Student: Which surface of the target does this antibody Fv cover?

Tutor: The target is an HPr family phosphocarrier protein from Alicyclobacillus fastidiosus, and the Fv covers exposed strands, nearby loops and part of a helix. The structures and outcomes here are model predictions, and experiments might show otherwise.

Student: Here is the target: MFRKKVTVHETSLTHQEASQIVREAHRFSSDIYIEKGNKTASAKSVLGLIALMISPGETVTVAASGTDAGLAVQSISTLLEK

And the starting Fv, numbered sequentially along each chain: VH: EVQLVESGGGVVQPGGSLRLSCAVSGFTVSSYIMHWVRQAPGKGLDWVSLIFADGGSKYYADSVKGRFTISRDSSKNSLYLQMNSLRTEDTALYYCAKEASEGFVSLRGAFDIWGQGTMVTVSS VL: DIQMTQSPSSLSASVGDRVTITCRASQSIENLLNWYQQKPGKAPKLLIYVANKLQSGVPSRFSGSGSGTDFTLTISSLQPEDFATYYCQQADDYPYTFGPGTKVDIK

Predicted starting complex, target first:
Amino acid sequence: MFRKKVTVHETSLTHQEASQIVREAHRFSSDIYIEKGNKTASAKSVLGLIALMISPGETVTVAASGTDAGLAVQSISTLLEK
Amino acid sequence: EVQLVESGGGVVQPGGSLRLSCAVSGFTVSSYIMHWVRQAPGKGLDWVSLIFADGGSKYYADSVKGRFTISRDSSKNSLYLQMNSLRTEDTALYYCAKEASEGFVSLRGAFDIWGQGTMVTVSS
Amino acid sequence: DIQMTQSPSSLSASVGDRVTITCRASQSIENLLNWYQQKPGKAPKLLIYVANKLQSGVPSRFSGSGSGTDFTLTISSLQPEDFATYYCQQADDYPYTFGPGTKVDIK
Repeated sequence: MFRKKVTVHETSLTHQEASQIVREAHRFSSDIYIEKGNKTASAKSVLGLIALMISPGETVTVAASGTDAGLAVQSISTLLEK
Repeated sequence: EVQLVESGGGVVQPGGSLRLSCAVSGFTVSSYIMHWVRQAPGKGLDWVSLIFADGGSKYYADSVKGRFTISRDSSKNSLYLQMNSLRTEDTALYYCAKEASEGFVSLRGAFDIWGQGTMVTVSS
Repeated sequence: DIQMTQSPSSLSASVGDRVTITCRASQSIENLLNWYQQKPGKAPKLLIYVANKLQSGVPSRFSGSGSGTDFTLTISSLQPEDFATYYCQQADDYPYTFGPGTKVDIK
């Protein structure tokens, strides 16, 4: 299980930004989640990511489990940071 | 109606094996993070294992790692726990549980639906 | 692993009493603390999540408070159906861990 805290530096997560994260997440076989407090959404779900309502400057956690989880966490964290 | 029904418990000797089943109705088993939690007689609750929703990645408590395997079968809408190399300290009532959700988000670590459990007794 | 403790281990109270149960985590878990009720012979039932939010269908006499390491479950006016064992559980990190439980008996 890999987990990394990330400070989001972009604008609010729009449908377009959520779609970009989902496309990148699908490159990995791991389960990938974004955690905001107790709320968690799959990084492979556009509607889930939008429902988290992540704002710029918020801290979230990227968590992944699977054979490529370390690479997945790094890639998704980079997208959320910039 | 949402329901979890565990089965497959029994009495086994140390070193033995059992396979527990959890029949799921009212939701699709692969759509939610599913858990096994156990409770030794007269004792508290002890988290055992989970299986993630999408890719089905698995995670285990250290006390069972390498001996227990969580799995699911979407065609039967069921969750399983294969228990090998059983020890007396594995004696417990085993529950399956669903992680709670609100719409498209999970409520991390909150278990909103539980079965009634199936008893596993490991004794010589 | 995050260790959870509860106090008291058991208590006796009368119908109508205010009951308070405490839970302590070995490190800060922010507000990621859940409470469960378990009656004899039954599965646990989720009462409260994220320290202070009531699960659907839970009576308003139940409330939770706290953050960081110290948490409280309160039953404002104990009812006959509330005798049970109450468990806290941290949801901050794997493995999820439970407190040892607090048994509430009717006097």

What happens with VH G55D in CDR-H2 plus VL Y94D in CDR-L3?

Tutor: The pair is computed to be strongly unfavorable. In the parent, our best design so far, VH G55 makes a backbone hydrogen bond to target D31, and VL Y94 touches target M1. The mutant has no reliable pose. An acid near D31 may be repelled, but either substitution could be responsible.

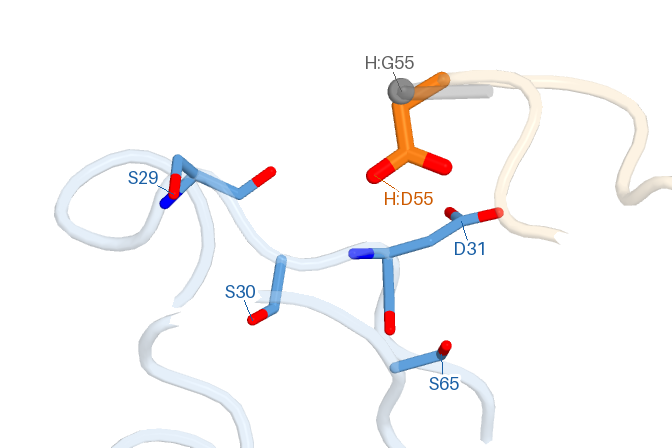
VH G55D near target D31 and S65, with the old side chain gray, the new orange and target residues blue. Dashes in these pictures mark polar contacts in a single prediction; a bond that most other predictions lack is treated as absent in the text.

Student: And VH L107S, in CDR-H3?

Tutor: It is computed to be very unfavorable. The leucine only grazes target N38 and K39, yet serine leaves the binding mode uncertain. Perhaps hydrophobic bulk supports the loop's shape.

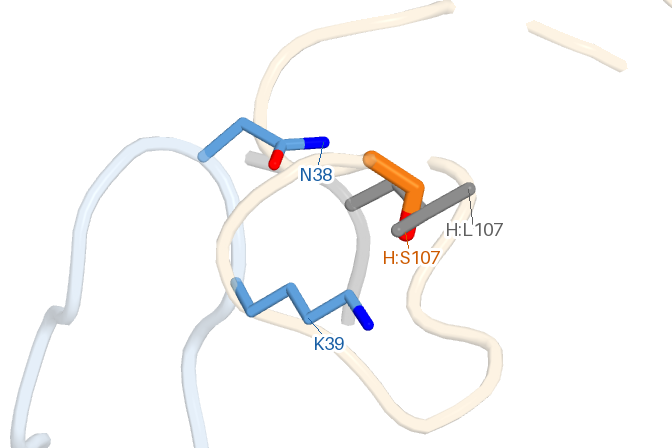
VH L107S, overlaid on the parent's pose, with target N38 and K39.

Student: What about VL L32A, in CDR-L1, with VL Y94F?

Tutor: Together they are computed to be highly unfavorable. The parent's residues rest against target N38 and M1 respectively, and the mutant cannot be placed reliably. Lost bulk or the missing hydroxyl could explain it.

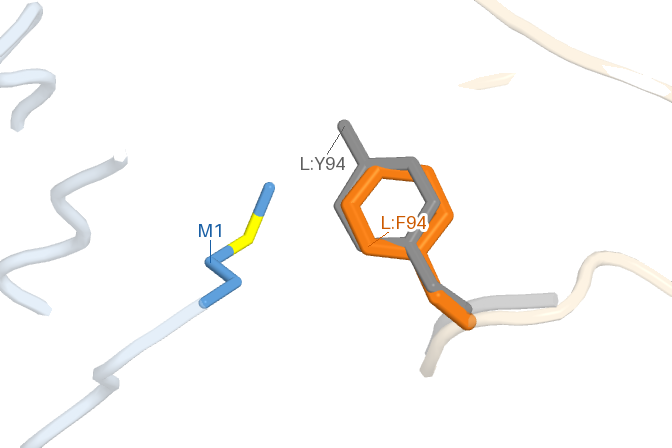
VL Y94F beside target M1.

Student: Suppose we combine VH Y59I in CDR-H2 with VH R108K in CDR-H3.

Tutor: That is computed to be favorable, and this mutant becomes the parent. Isoleucine keeps the contact with target M1. Lysine retains the salt bridge to target E35 and the backbone bond to N38, trading a hydrogen bond to G37 for packing against N38 and T40. Neither substitution can take sole credit.

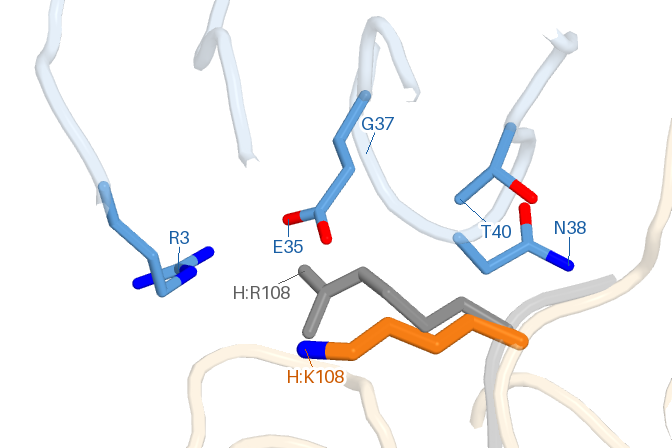
VH R108K among target R3, E35, G37, N38 and T40.

Student: How about VH I33W in CDR-H1, with VH S106V and L107Y in CDR-H3?

Tutor: The trio is computed to be strongly unfavorable. Tryptophan reaches target T40 as well as Y33, valine keeps the backbone bond to T40, and tyrosine lies against K39. VH F52 loses touch with target D31, and VH K108 with T40. Crowding is possible, but the contacts don't explain so large a penalty.

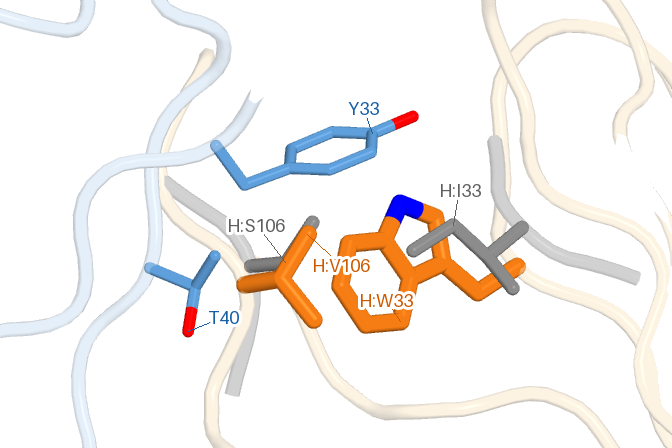
VH S106V and I33W with target Y33 and T40.

Student: What do VH V105I and L107F in CDR-H3 do alongside VL L32I?

Tutor: They are computed to be favorable, and all three carry forward. VH I105 adds target K39 to its contacts with A51 and L52, VH F107 settles against K39, and VL I32 reaches G37 besides N38. Covering the hydrocarbon stem of K39 may help, although CDR-H2 gives up hydrogen bonds to target D31 and S65.

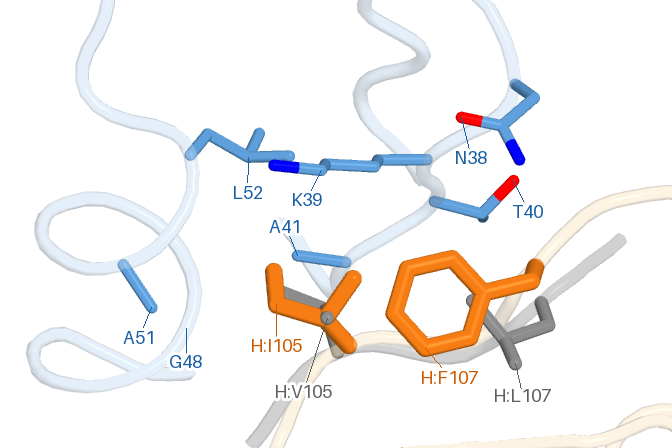
VH V105I and L107F near target K39, A51 and L52.

Student: And VH F52Y with D54H, both in CDR-H2?

Tutor: The combination is computed to be about neutral, so the parent stays. Tyrosine keeps the contacts with target M1 and Y33. Histidine makes no lasting contact, whereas the aspartate hydrogen-bonded to target Y33 and S42, suggesting those bonds are dispensable.

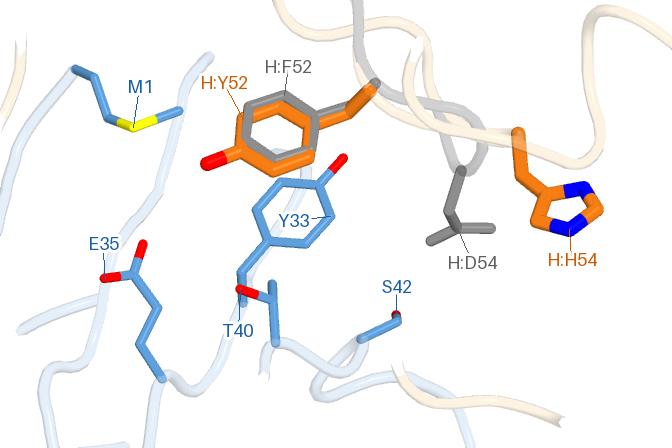
VH F52Y and D54H with target M1, Y33 and S42.

Student: What of VH F107Y plus VL I32T?

Tutor: This mutant is computed to be very unfavorable. Both residues keep their target partners, K39 for tyrosine and G37 and N38 for threonine, while VH D54 loses its bond to S42. Contacts explain little here; perhaps a hydroxyl is costly to bury at one position or both.

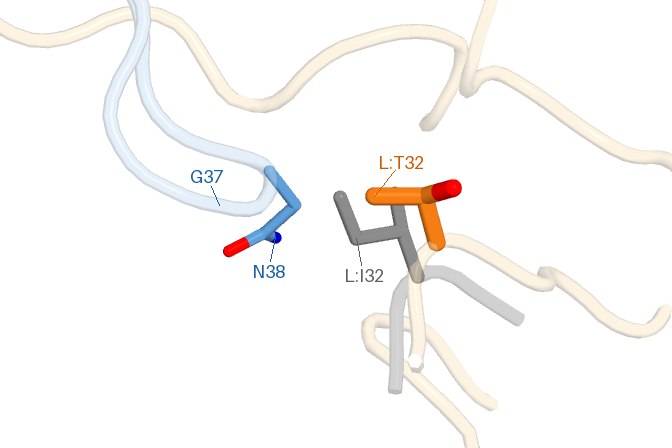
VL I32T beside target G37 and N38.

Student: How does VH K108T fare?

Tutor: Alone, it is computed to be strongly unfavorable, with no dependable pose. Short, uncharged threonine cannot replace the salt bridge to target E35. That pairing apparently outweighs any repulsion between the lysine and nearby target R3.

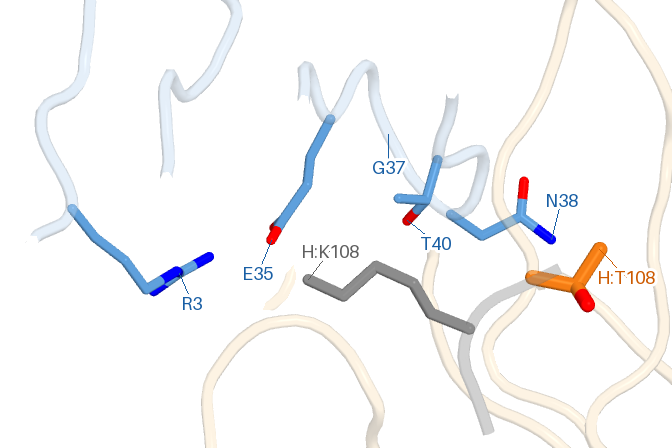
VH K108T, overlaid on the parent's pose, near target R3, E35 and N38.

Student: And VH I105K?

Tutor: Lysine there is computed to be highly unfavorable. Isoleucine nestles against target K39, A51 and L52, while the mutant finds no settled placement. A positive charge probably suits neither the hydrophobic patch nor the neighboring lysine.

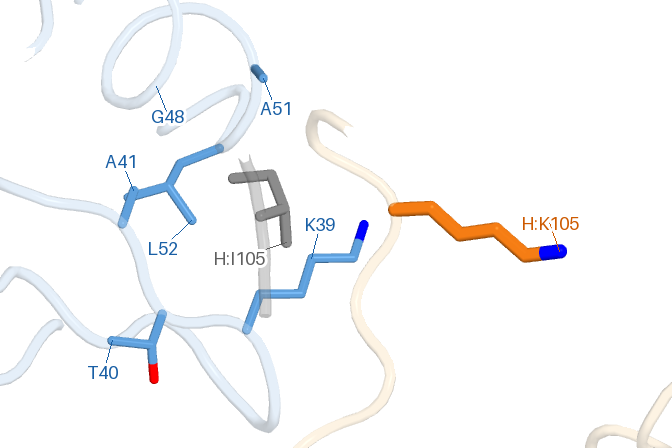
VH I105K, overlaid on the parent's pose, near target K39, A51 and L52.

Student: Take VH I59Q, F104L and K108N together.

Tutor: The set is computed to be very unfavorable, and its pose is uncertain. In the parent, VH I59 touches target M1, VH F104 in CDR-H3 covers L47 and G48, and VH K108 pairs with E35. Losing that charge might suffice, as with threonine, so the other substitutions can't be judged.

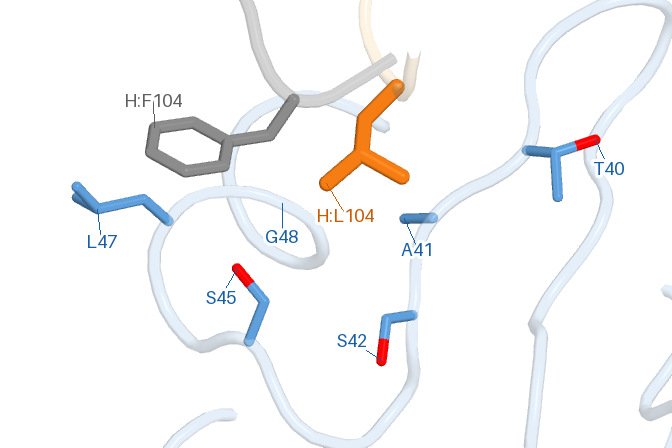
VH F104L near target S45, L47 and G48.

Student: What does VH A110K, in CDR-H3, do?

Tutor: It is computed to be favorable and joins the parent. Neither alanine nor lysine makes a persistent target contact, and VH D54 loses its bond to target S42, so contacts don't explain the gain. An effect on loop shape or overall charge is conceivable.

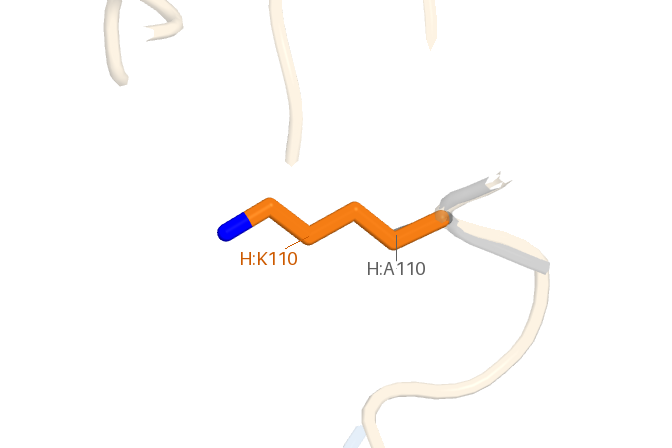
VH A110K, with no target residue close enough to draw.

Student: What about VL Y94F by itself?

Tutor: Even alone, it is computed to be strongly unfavorable. In this parent the tyrosine lies against target R3, and phenylalanine leaves the pose in doubt. Only the hydroxyl differs, so it seems important, though no hydrogen bond to the target accounts for that.

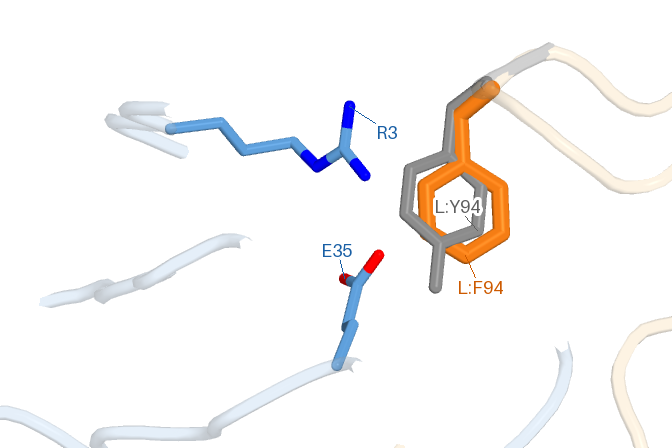
VL Y94F, overlaid on the parent's pose, with target R3 and E35.

Student: And reverting with VH I105V?

Tutor: That is computed to be essentially neutral, and isoleucine stays. Valine touches the same target K39, A51 and L52, and VH D54 regains its bond to S42. Either branched hydrophobe seems adequate, so the earlier triple's gain may have come from its other substitutions.

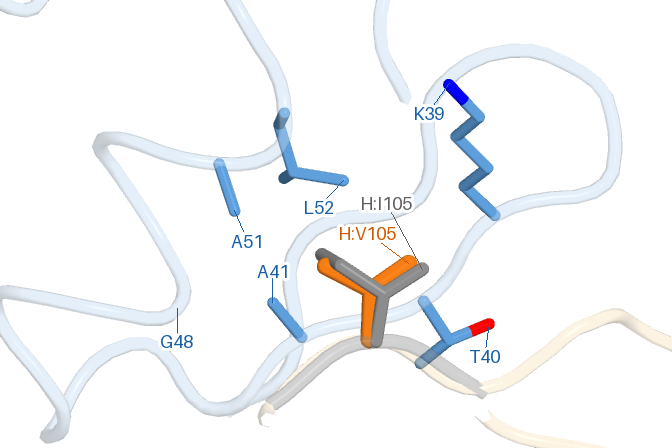
VH I105V near target K39, A51 and L52.

Student: What if VH F52Y comes alone?

Tutor: Its effect is computed to be about neutral, and phenylalanine remains. Both rings sit against target M1 and Y33, so the hydroxyl appears tolerated, although VL Y94 loses contact with target R3.

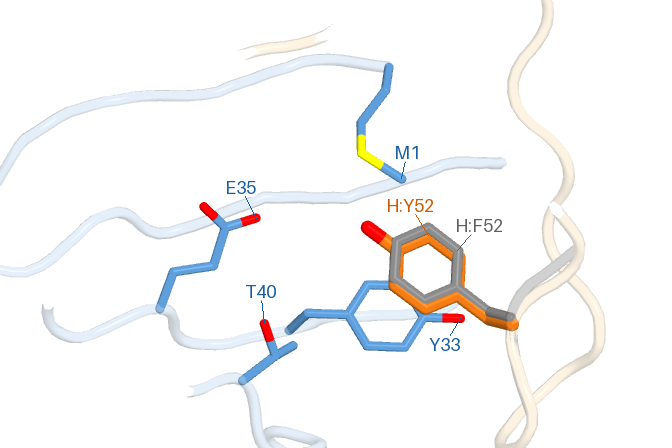
VH F52Y beside target M1 and Y33.

Student: How do VH F107Y, VH K108S and VL Y94S fare together?

Tutor: They are computed to be highly unfavorable, with no trustworthy pose. The parent's residues engage target K39, E35 and R3 respectively. Serine removes the charge at VH 108 and the ring at VL 94, and either loss could be enough.

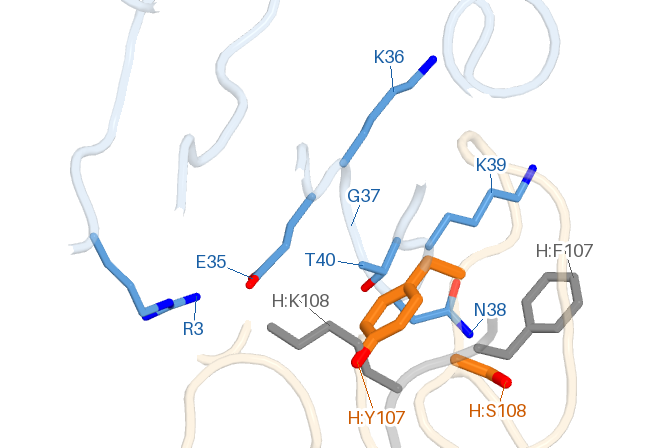
VH K108S and F107Y, overlaid on the parent's pose, near target E35, N38 and K39.

Student: And VL Y94K?

Tutor: It is computed to be unfavorable, though less severely than phenylalanine. Lysine exchanges the contact with target R3 for a salt bridge to E35, while VH D54 loses its hold on target Y33 and S42. Since VH K108 already pairs with E35, another positive charge may add too little to replace the tyrosine.

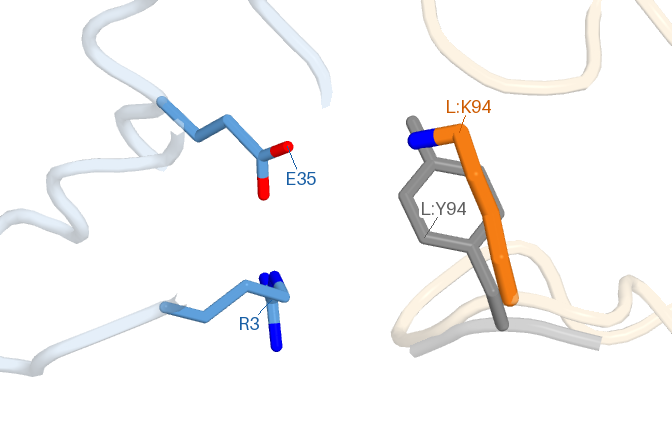
VL Y94K with target R3 and E35.

Student: Which design is best overall?

Tutor: The one carrying VH Y59I, V105I, L107F, R108K and A110K with VL L32I. It is computed to be much more favorable than the start, with a confidently modelled interface: VH: EVQLVESGGGVVQPGGSLRLSCAVSGFTVSSYIMHWVRQAPGKGLDWVSLIFADGGSKIYADSVKGRFTISRDSSKNSLYLQMNSLRTEDTALYYCAKEASEGFISFKGKFDIWGQGTMVTVSS VL: DIQMTQSPSSLSASVGDRVTITCRASQSIENILNWYQQKPGKAPKLLIYVANKLQSGVPSRFSGSGSGTDFTLTISSLQPEDFATYYCQQADDYPYTFGPGTKVDIK

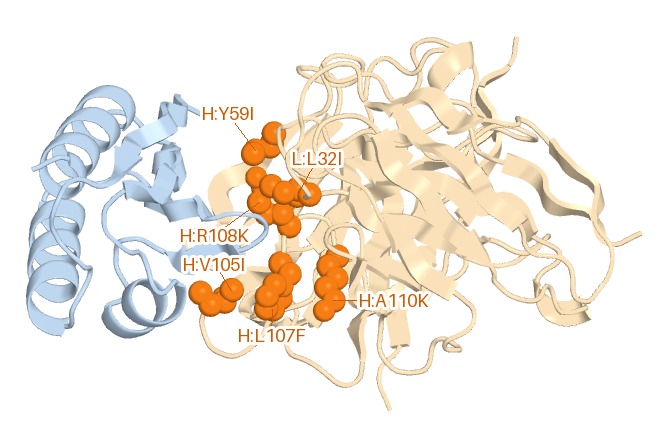
The final complex, with the target pale blue, the binder pale orange and side chains that differ from the start as orange spheres.

Student: So what does this target want from a binder?

Tutor: The predictions favor a CDR-H3 with a long, positive side chain at VH 108 for target E35, and backbone bonds from VH 106 and 108 to target T40 and N38. Around these go hydrophobic residues: isoleucine or valine at VH 105 for target A51 and L52, with F107 against K39 and F104 over L47 in the best design. Lysine is favored over alanine at VH 110, for unclear reasons.

CDR-H2 takes either phenylalanine or tyrosine at VH 52 for target M1 and Y33, while VH S57 hydrogen-bonds to D31. On VL, the predictions favor keeping Y94, which joins D93 at target R3, and the best design has I32 against N38.

They disfavor short, uncharged residues at VH 108, lysine at VH 105, serine at VH 107, and every replacement tried for VL Y94. Tyrosine at VH 107 is suspect too, though it never appears alone.